The starting design was an antibody Fv directed at a bacterial YgiT-type zinc finger domain-containing protein. It sat with its VL loops across the target's strands and a neighboring helix, while VH reached an exposed loop and the end of that helix.

Target: MICDVCGQGNARIRFLSRSYGKGETLLVIENVPVVSCPDCGESYLTAETLHQIDRIKRERKTLSVERPVEVATFA

Starting design: VH: QVQLVQSGAEVKKPGASVKVSCKASGYTFTKYDMEWVRQAPRQGLEWMGEIDPKRGTTRLNQKFKDRVTMTRDTSTSTVYMELSSLRSEDTAVYYCARQDYLGGFAYWGQGTLVTVSS VL: DIVMTQTPLSLSVTPGQPASISCRSSQSLFSETKPDGLYWYLHKPGQPPQLLIYEIIFRFSGVPDRFSGSGSGTDFTLKISRVEAEDVGVYYCMQDNEDSATFGGGTKVEIK

Co-folded model of the target and the binder:
Amino acid sequence: MICDVCGQGNARIRFLSRSYGKGETLLVIENVPVVSCPDCGESYLTAETLHQIDRIKRERKTLSVERPVEVATFA
Amino acid sequence: QVQLVQSGAEVKKPGASVKVSCKASGYTFTKYDMEWVRQAPRQGLEWMGEIDPKRGTTRLNQKFKDRVTMTRDTSTSTVYMELSSLRSEDTAVYYCARQDYLGGFAYWGQGTLVTVSS
Amino acid sequence: DIVMTQTPLSLSVTPGQPASISCRSSQSLFSETKPDGLYWYLHKPGQPPQLLIYEIIFRFSGVPDRFSGSGSGTDFTLKISRVEAEDVGVYYCMQDNEDSATFGGGTKVEIK
């Protein structure tokens, strides 16, 4: 696919998890599609992906599932 | 309604310290980090650091690390920024700001002018 | 430390005309695990700074749709499609990589 940064056609999609907020406000969004370009080395989220993330953040009570998480604090 | 109210203006001599307060209301105080940002006359905005009001832990701009202390009092929903060994270059308006849950420093105090003069 | 460089340093704009402000970071702002931490603020005379844009492209609540953000990697832009008198002030980009936050040097926008 076309890289929006350098214009070359070798960009591909990979998936990652992103975290937003912390503590009681922490939200983890899994399987976020990321455009990665091997030619320029840049990675980015498309505007469409950013809009979907923003919607999830705004509607997290209906679009998210609560799961217990182990939290360790480095001293 | 989120509101941040800062302490009044201060005049200090070089070598002294100043402690600026920022009282928060309209939200759960311990839920969001508080930022400190300053602006010297005819200069840009400068981030000084951030405090986690639940834990009392901070992340600080390395420029200020040895001179700045940030604390909070959860019983009064107030954060404090203390800058020591004041120089004339520290003359500035000091702001507290809170992050929004969507991101960014969305809520700002009114600012506190600190003047350092001999 | 990430340096944020804004251009131009100032703009003098006829009301109703577009304006464009550039912000460049010394290294890519992309993070695999953290939000895209690029923000725009407006500091109007006599007021505290106000958040305009968060996460590169999103307008904060109450910000008019004539403001738009774009960019990726190291190059970011704030556009004002039609400048109004109330838009006067100094515009700042900021990055926050959760280690430190840094503001750009600012771009003063004036009407004329």

All structures were generated by a model, and all binding effects were computed from them rather than measured. Numbering is sequential along each chain, and binder residues are marked VH or VL.

In CDR-L1, VL Phe30 lay against target Val34, Ser43, Tyr44 and Leu45, and the loop's backbone hydrogen-bonded to target Arg18 and Ser19. In CDR-L2, VL Ile57 and VL Phe58 rested on the helix. VH Asp33 and VH Asp52 formed salt bridges with target Lys22, and VH Lys54 with target Glu24. This design served as the first lead.

## Round 1: VH L102W + VL K34E

With VH L102W + VL K34E, predicted binding was much weaker, and the pair was dropped. VH Leu102 had lain against target Lys57 and Arg58, while the backbone of VL Lys34 bonded to target Arg18. The model could not place the variant reliably. The bulky indole may have crowded the helix, but its effect cannot be separated from that of the charge reversal.

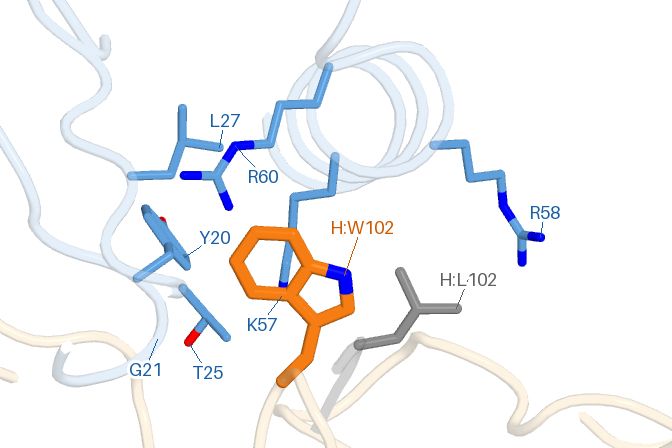
VH L102W near target Lys57, Arg58 and Arg60, with the old side chain gray, the new one orange and target residues blue. Here and below, any dashes link polar atoms that lie close in one sampled model; the description keeps to bonds found in a majority of the models.

## Round 2: VH L102I

The replacement VH L102I reduced predicted binding and was not kept. Isoleucine preserved the backbone hydrogen bond and packing with target Lys57 but lost contact with target Arg58. It has leucine's volume but branches closer to the backbone, so shape appears to matter at this CDR-H3 position.

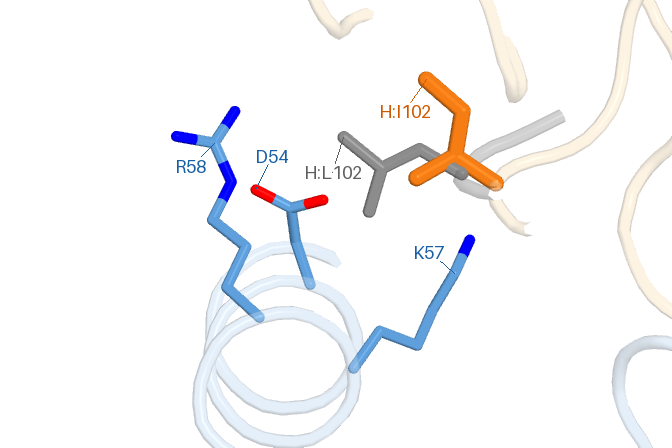
VH L102I with target Asp54, Lys57 and Arg58.

## Round 3: VL E55W

VL E55W made the design less likely to bind, by the model, so glutamate stayed. It had formed a salt bridge with target Lys57, which a large neutral ring cannot reproduce. Losing that pairing is a plausible cause, though the variant gave no dependable structure to check.

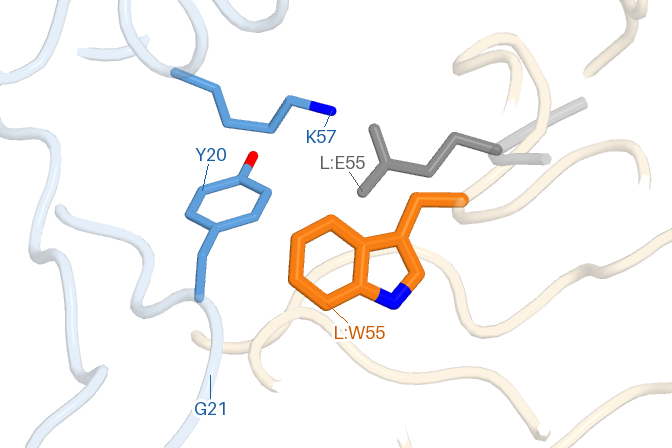
VL E55W with target Tyr20, Gly21 and Lys57.

## Round 4: VL S31R + VL F58Y

VL S31R + VL F58Y was expected to hurt binding and was set aside. The backbone of VL Ser31 had bonded to target Arg18, and VL Phe58 had covered target Leu50, His51 and Asp54. The new arrangement was uncertain. Repulsion between arginines or a poorly accommodated hydroxyl could be responsible, but neither replacement was tested alone.

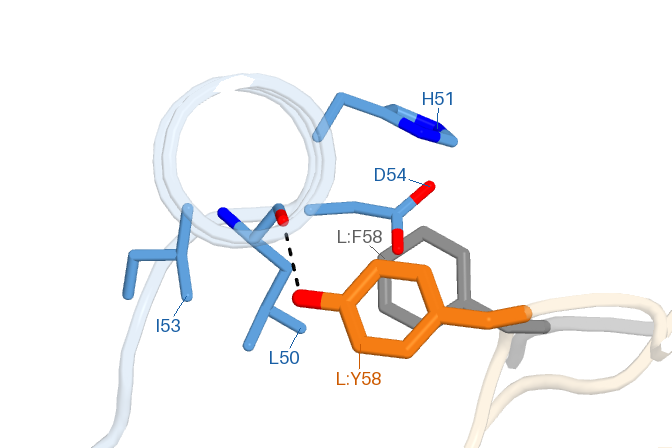
VL F58Y with target Leu50, His51, Ile53 and Asp54.

## Round 5: VL I57L

VL I57L left predicted binding essentially unchanged, and the starting design remained the current lead. Leucine still touched target Ala47 and Leu50, though no longer target His51. This part of the helix seemed to tolerate either branching pattern.

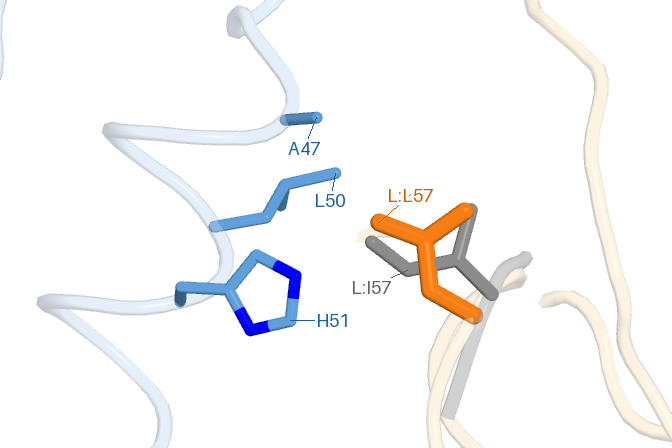
VL I57L with target Ala47, Leu50 and His51.

## Round 6: VH D33Y + VH Y101E

VH D33Y + VH Y101E improved predicted binding, giving a new lead. VH Tyr101 had only grazed target Lys57 and Arg58, whereas glutamate reached target Arg60 and formed a salt bridge. An acid plausibly suits this basic stretch.

VH Tyr33 packed against target Lys22, where aspartate had paired with its charge. That lysine also lost its salt bridge to VH Asp52 but gained one to VH Glu50, illustrating how lysine can offer both a hydrocarbon stem and a charged tip. Nearby, VH Tyr32 settled against target Thr25. The credit belongs to the two replacements jointly.

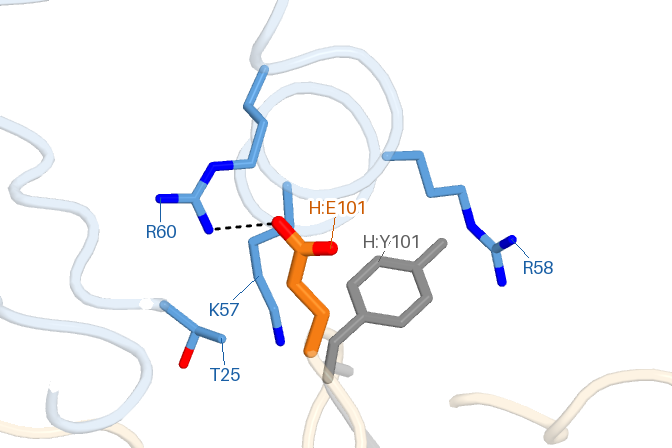
VH Y101E with target Thr25, Lys57, Arg58 and Arg60.

## Round 7: VL P35G

Predicted binding was stronger with VL P35G, which was carried forward. Proline had leaned on target Tyr20; glycine instead made a backbone-to-backbone hydrogen bond with target Ser19. VL Lys34 gained a bond to the backbone of target Gly21, while VL Asp36 lost its salt bridge to target Arg18. Glycine has the amide hydrogen and flexibility that proline lacks, which probably helped the loop follow the strand.

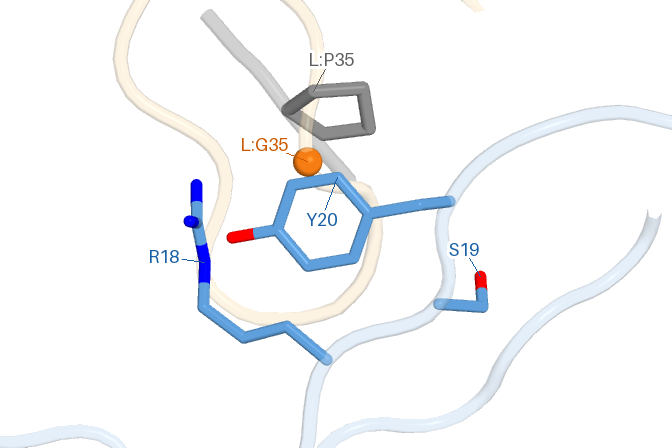
VL P35G with target Arg18, Ser19 and Tyr20.

## Round 8: VL K34Y

VL K34Y made no appreciable difference to predicted binding, so lysine stayed. Tyrosine kept the bond to target Gly21, lay against target Ser19 and bonded through its backbone to target Arg18. However, VL Thr33 lost a hydrogen bond to target Ser19, perhaps offsetting those gains.

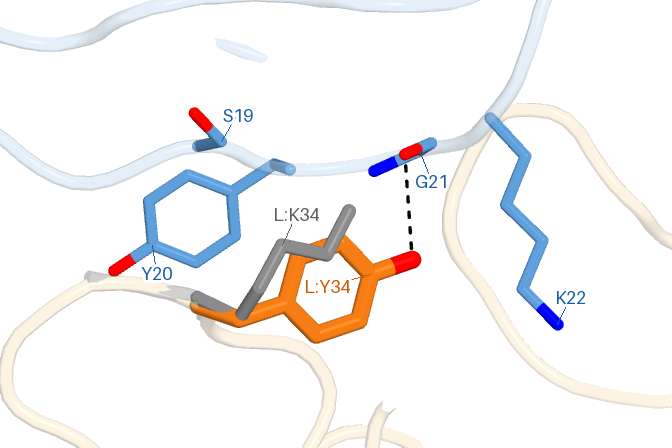
VL K34Y with target Ser19, Tyr20, Gly21 and Lys22.

## Round 9: VH Q99Y

After VH Q99Y, the design was about as likely to bind, by the model, and the current lead stood. Tyrosine packed against target Lys22, which glutamine had scarcely reached, and VH Glu35 gained a salt bridge to the same lysine. The contacts do not explain why no benefit followed.

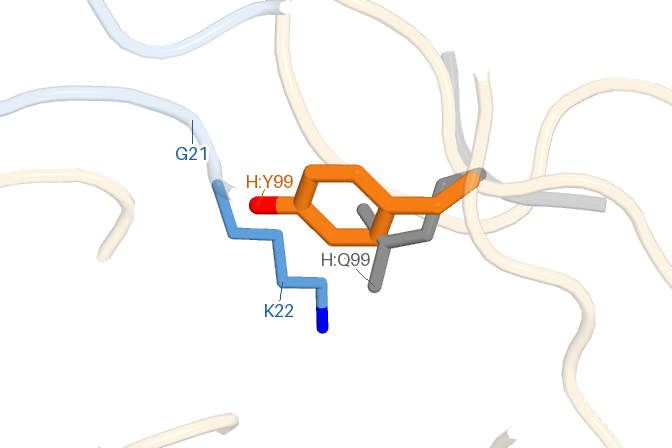
VH Q99Y with target Gly21 and Lys22.

## Round 10: VH T30V

VH T30V was expected neither to help nor to hurt, and was not adopted. Threonine and valine both merely brushed target Glu24, suggesting that exchanging a hydroxyl for a methyl mattered little at the rim. A new salt bridge from VH Arg55 to that glutamate brought no evident advantage.

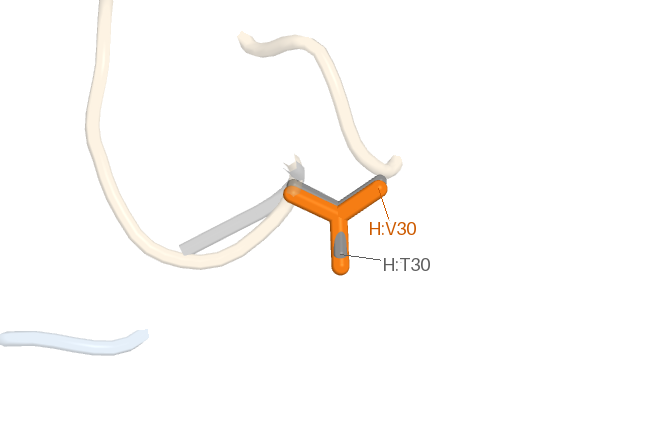
VH T30V, with no target residue close enough to draw.

## Round 11: VH R55S

Predicted binding held steady with VH R55S, leaving the current lead in place. Arginine had hydrogen-bonded to target Thr73, while the shorter serine found no lasting partner. That bond apparently contributed little.

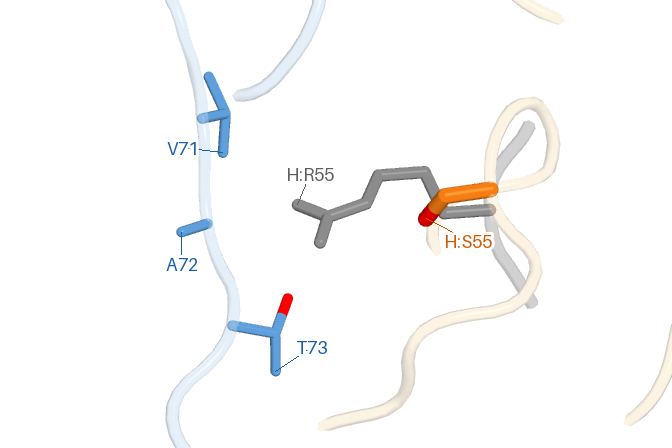
VH R55S with target Val71, Ala72 and Thr73.

## Round 12: VL F30S

VL F30S weakened predicted binding and was discarded. In the current lead, phenylalanine covered target Val34, Ser43 and Tyr44; serine offered only a hydrogen bond to the backbone of target Ser43. VL Thr33 and VL Lys34 also lost hydrogen bonds, although VL Glu32 gained contacts. The ring probably both buried a largely nonpolar patch and positioned the loop.

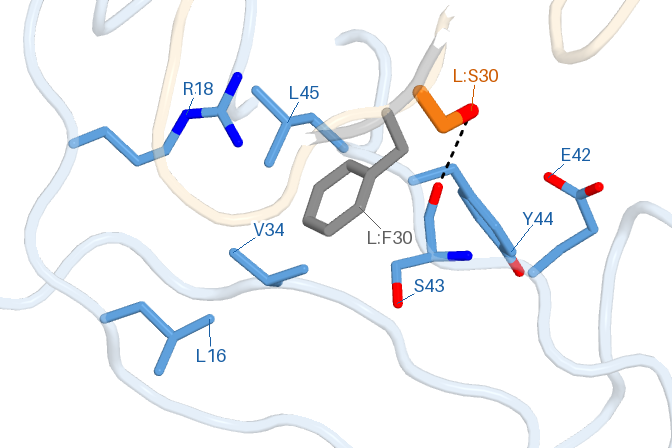
VL F30S with target Val34, Ser43, Tyr44 and Leu45.

## Round 13: VL S28D

With VL S28D, predicted binding was about the same, and serine was retained. It had made only glancing contact with target Glu42, and aspartate put a like charge nearby. Solvent may have screened the repulsion, or a salt bridge gained between VH Arg55 and target Glu24 may have compensated.

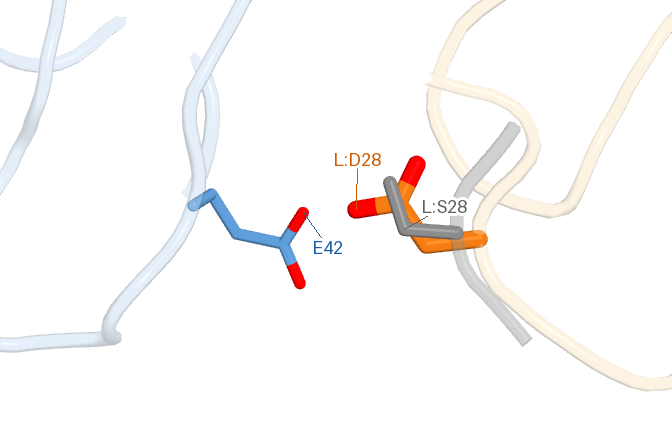
VL S28D with target Glu42.

## Round 14: VH R55L

VH R55L had no clear effect on predicted binding and was not kept. Leucine gave up the hydrogen bond to target Thr73 without establishing another contact. Since charged, small polar and hydrophobic residues fared alike here, the position seemed dispensable to the interface.

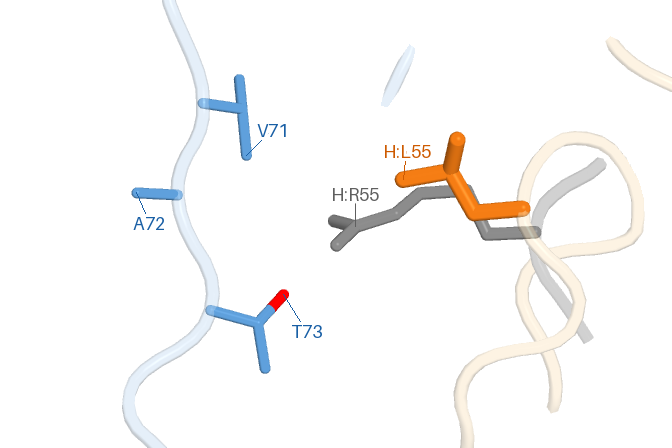
VH R55L with target Val71, Ala72 and Thr73.

## Round 15: VL F58I

VL F58I made the design more likely to bind, by the model, and joined the current lead. Isoleucine stayed against target His51 and Asp54 but let go of target Leu50. In CDR-L1, VL Ser28 gained a hydrogen bond to target Glu42, VL Lys34 gained one to target Ser19, and VL Phe30 reached target Leu45, while VL Glu32 left target Leu16. The smaller side chain may have let VL seat better as a whole.

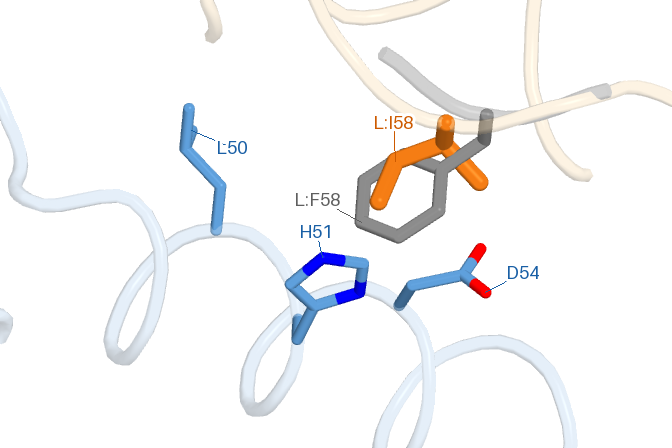
VL F58I with target Leu50, His51 and Asp54.

## Round 16: VL F30Y + VL I57W

VL F30Y + VL I57W sharply reduced predicted binding, and both were rejected. VL Tyr30 touched only target Ser43, losing target Val34, Tyr44 and Leu45. VL Trp57 kept target Leu50 and His51 but lost target Ala47. Hydrogen bonds to the helix from VH Leu102 and VL Tyr54 also disappeared. Added bulk may have unseated the binder, though each replacement's share is unknown.

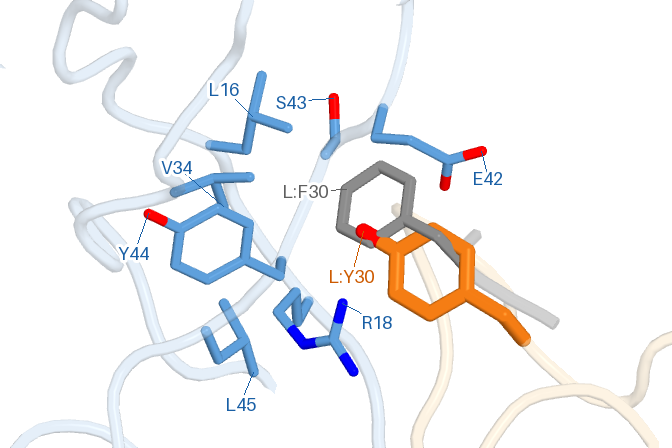
VL F30Y with target Val34, Ser43, Tyr44 and Leu45.

## Round 17: VL R59H

VL R59H left predicted binding effectively unchanged, so arginine remained. Both side chains hardly reached target Arg58, consistent with a position at the margin of the interface.

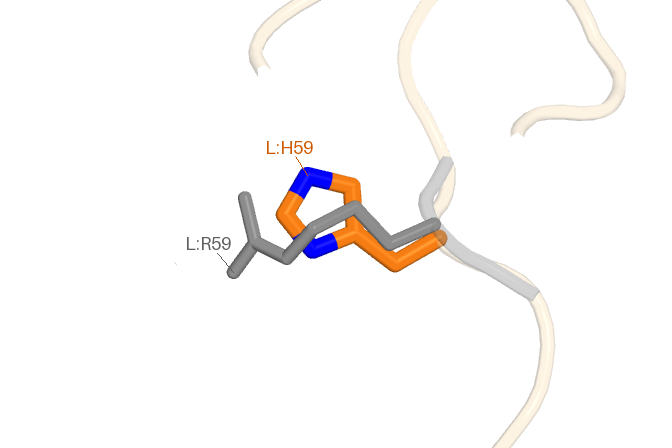
VL R59H, with no target residue near enough to show.

## The final design

The best design came from round 15 and carried VH D33Y + VH Y101E + VL P35G + VL F58I. Its predicted binding was much stronger than the starting design's, and its interface was modelled with confidence.

Final design: VH: QVQLVQSGAEVKKPGASVKVSCKASGYTFTKYYMEWVRQAPRQGLEWMGEIDPKRGTTRLNQKFKDRVTMTRDTSTSTVYMELSSLRSEDTAVYYCARQDELGGFAYWGQGTLVTVSS VL: DIVMTQTPLSLSVTPGQPASISCRSSQSLFSETKGDGLYWYLHKPGQPPQLLIYEIIIRFSGVPDRFSGSGSGTDFTLKISRVEAEDVGVYYCMQDNEDSATFGGGTKVEIK

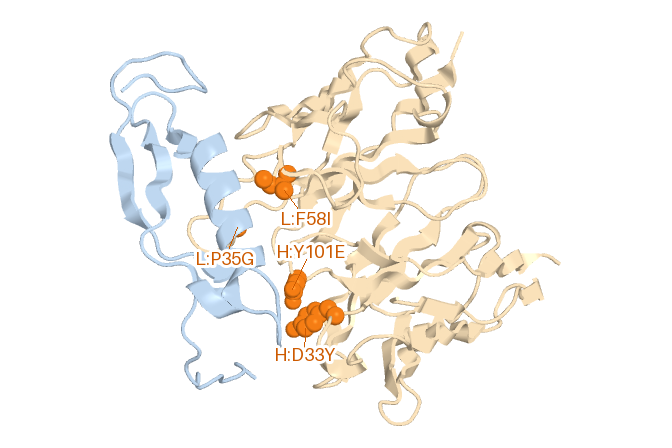
The final complex, with the target pale blue, the binder pale orange and side chains that differ from the start as orange spheres.

## What this target wants from a binder

Along the strands, the predictions favor phenylalanine at VL 30 over target Val34, Tyr44 and Leu45, and glycine at VL 35 for backbone pairing with target Ser19. On the helix, they favor medium aliphatic side chains: isoleucine or leucine at VL 57, isoleucine at VL 58 and leucine at VH 102.

They also favor acids facing the target's basic residues. In the final model, VL Glu32 met target Arg14, VL Asp36 again met target Arg18, VL Glu55 met target Lys57, and VH Glu50 and VL Asp96 shared target Lys22. VH Tyr33 and VH Glu101 were favored as a pair, although the glutamate ended against target Thr25, so its earlier salt bridge may not be essential.

The predictions leave latitude at VH 30, VH 55, VL 28 and VL 59. They argue against shrinking VL Phe30 to serine, moving the branch of VH Leu102, or trading VL Glu55 for tryptophan. Tryptophan at VH 102 or VL 57 and tyrosine at VL 30 also look risky, though each was tried only alongside another replacement.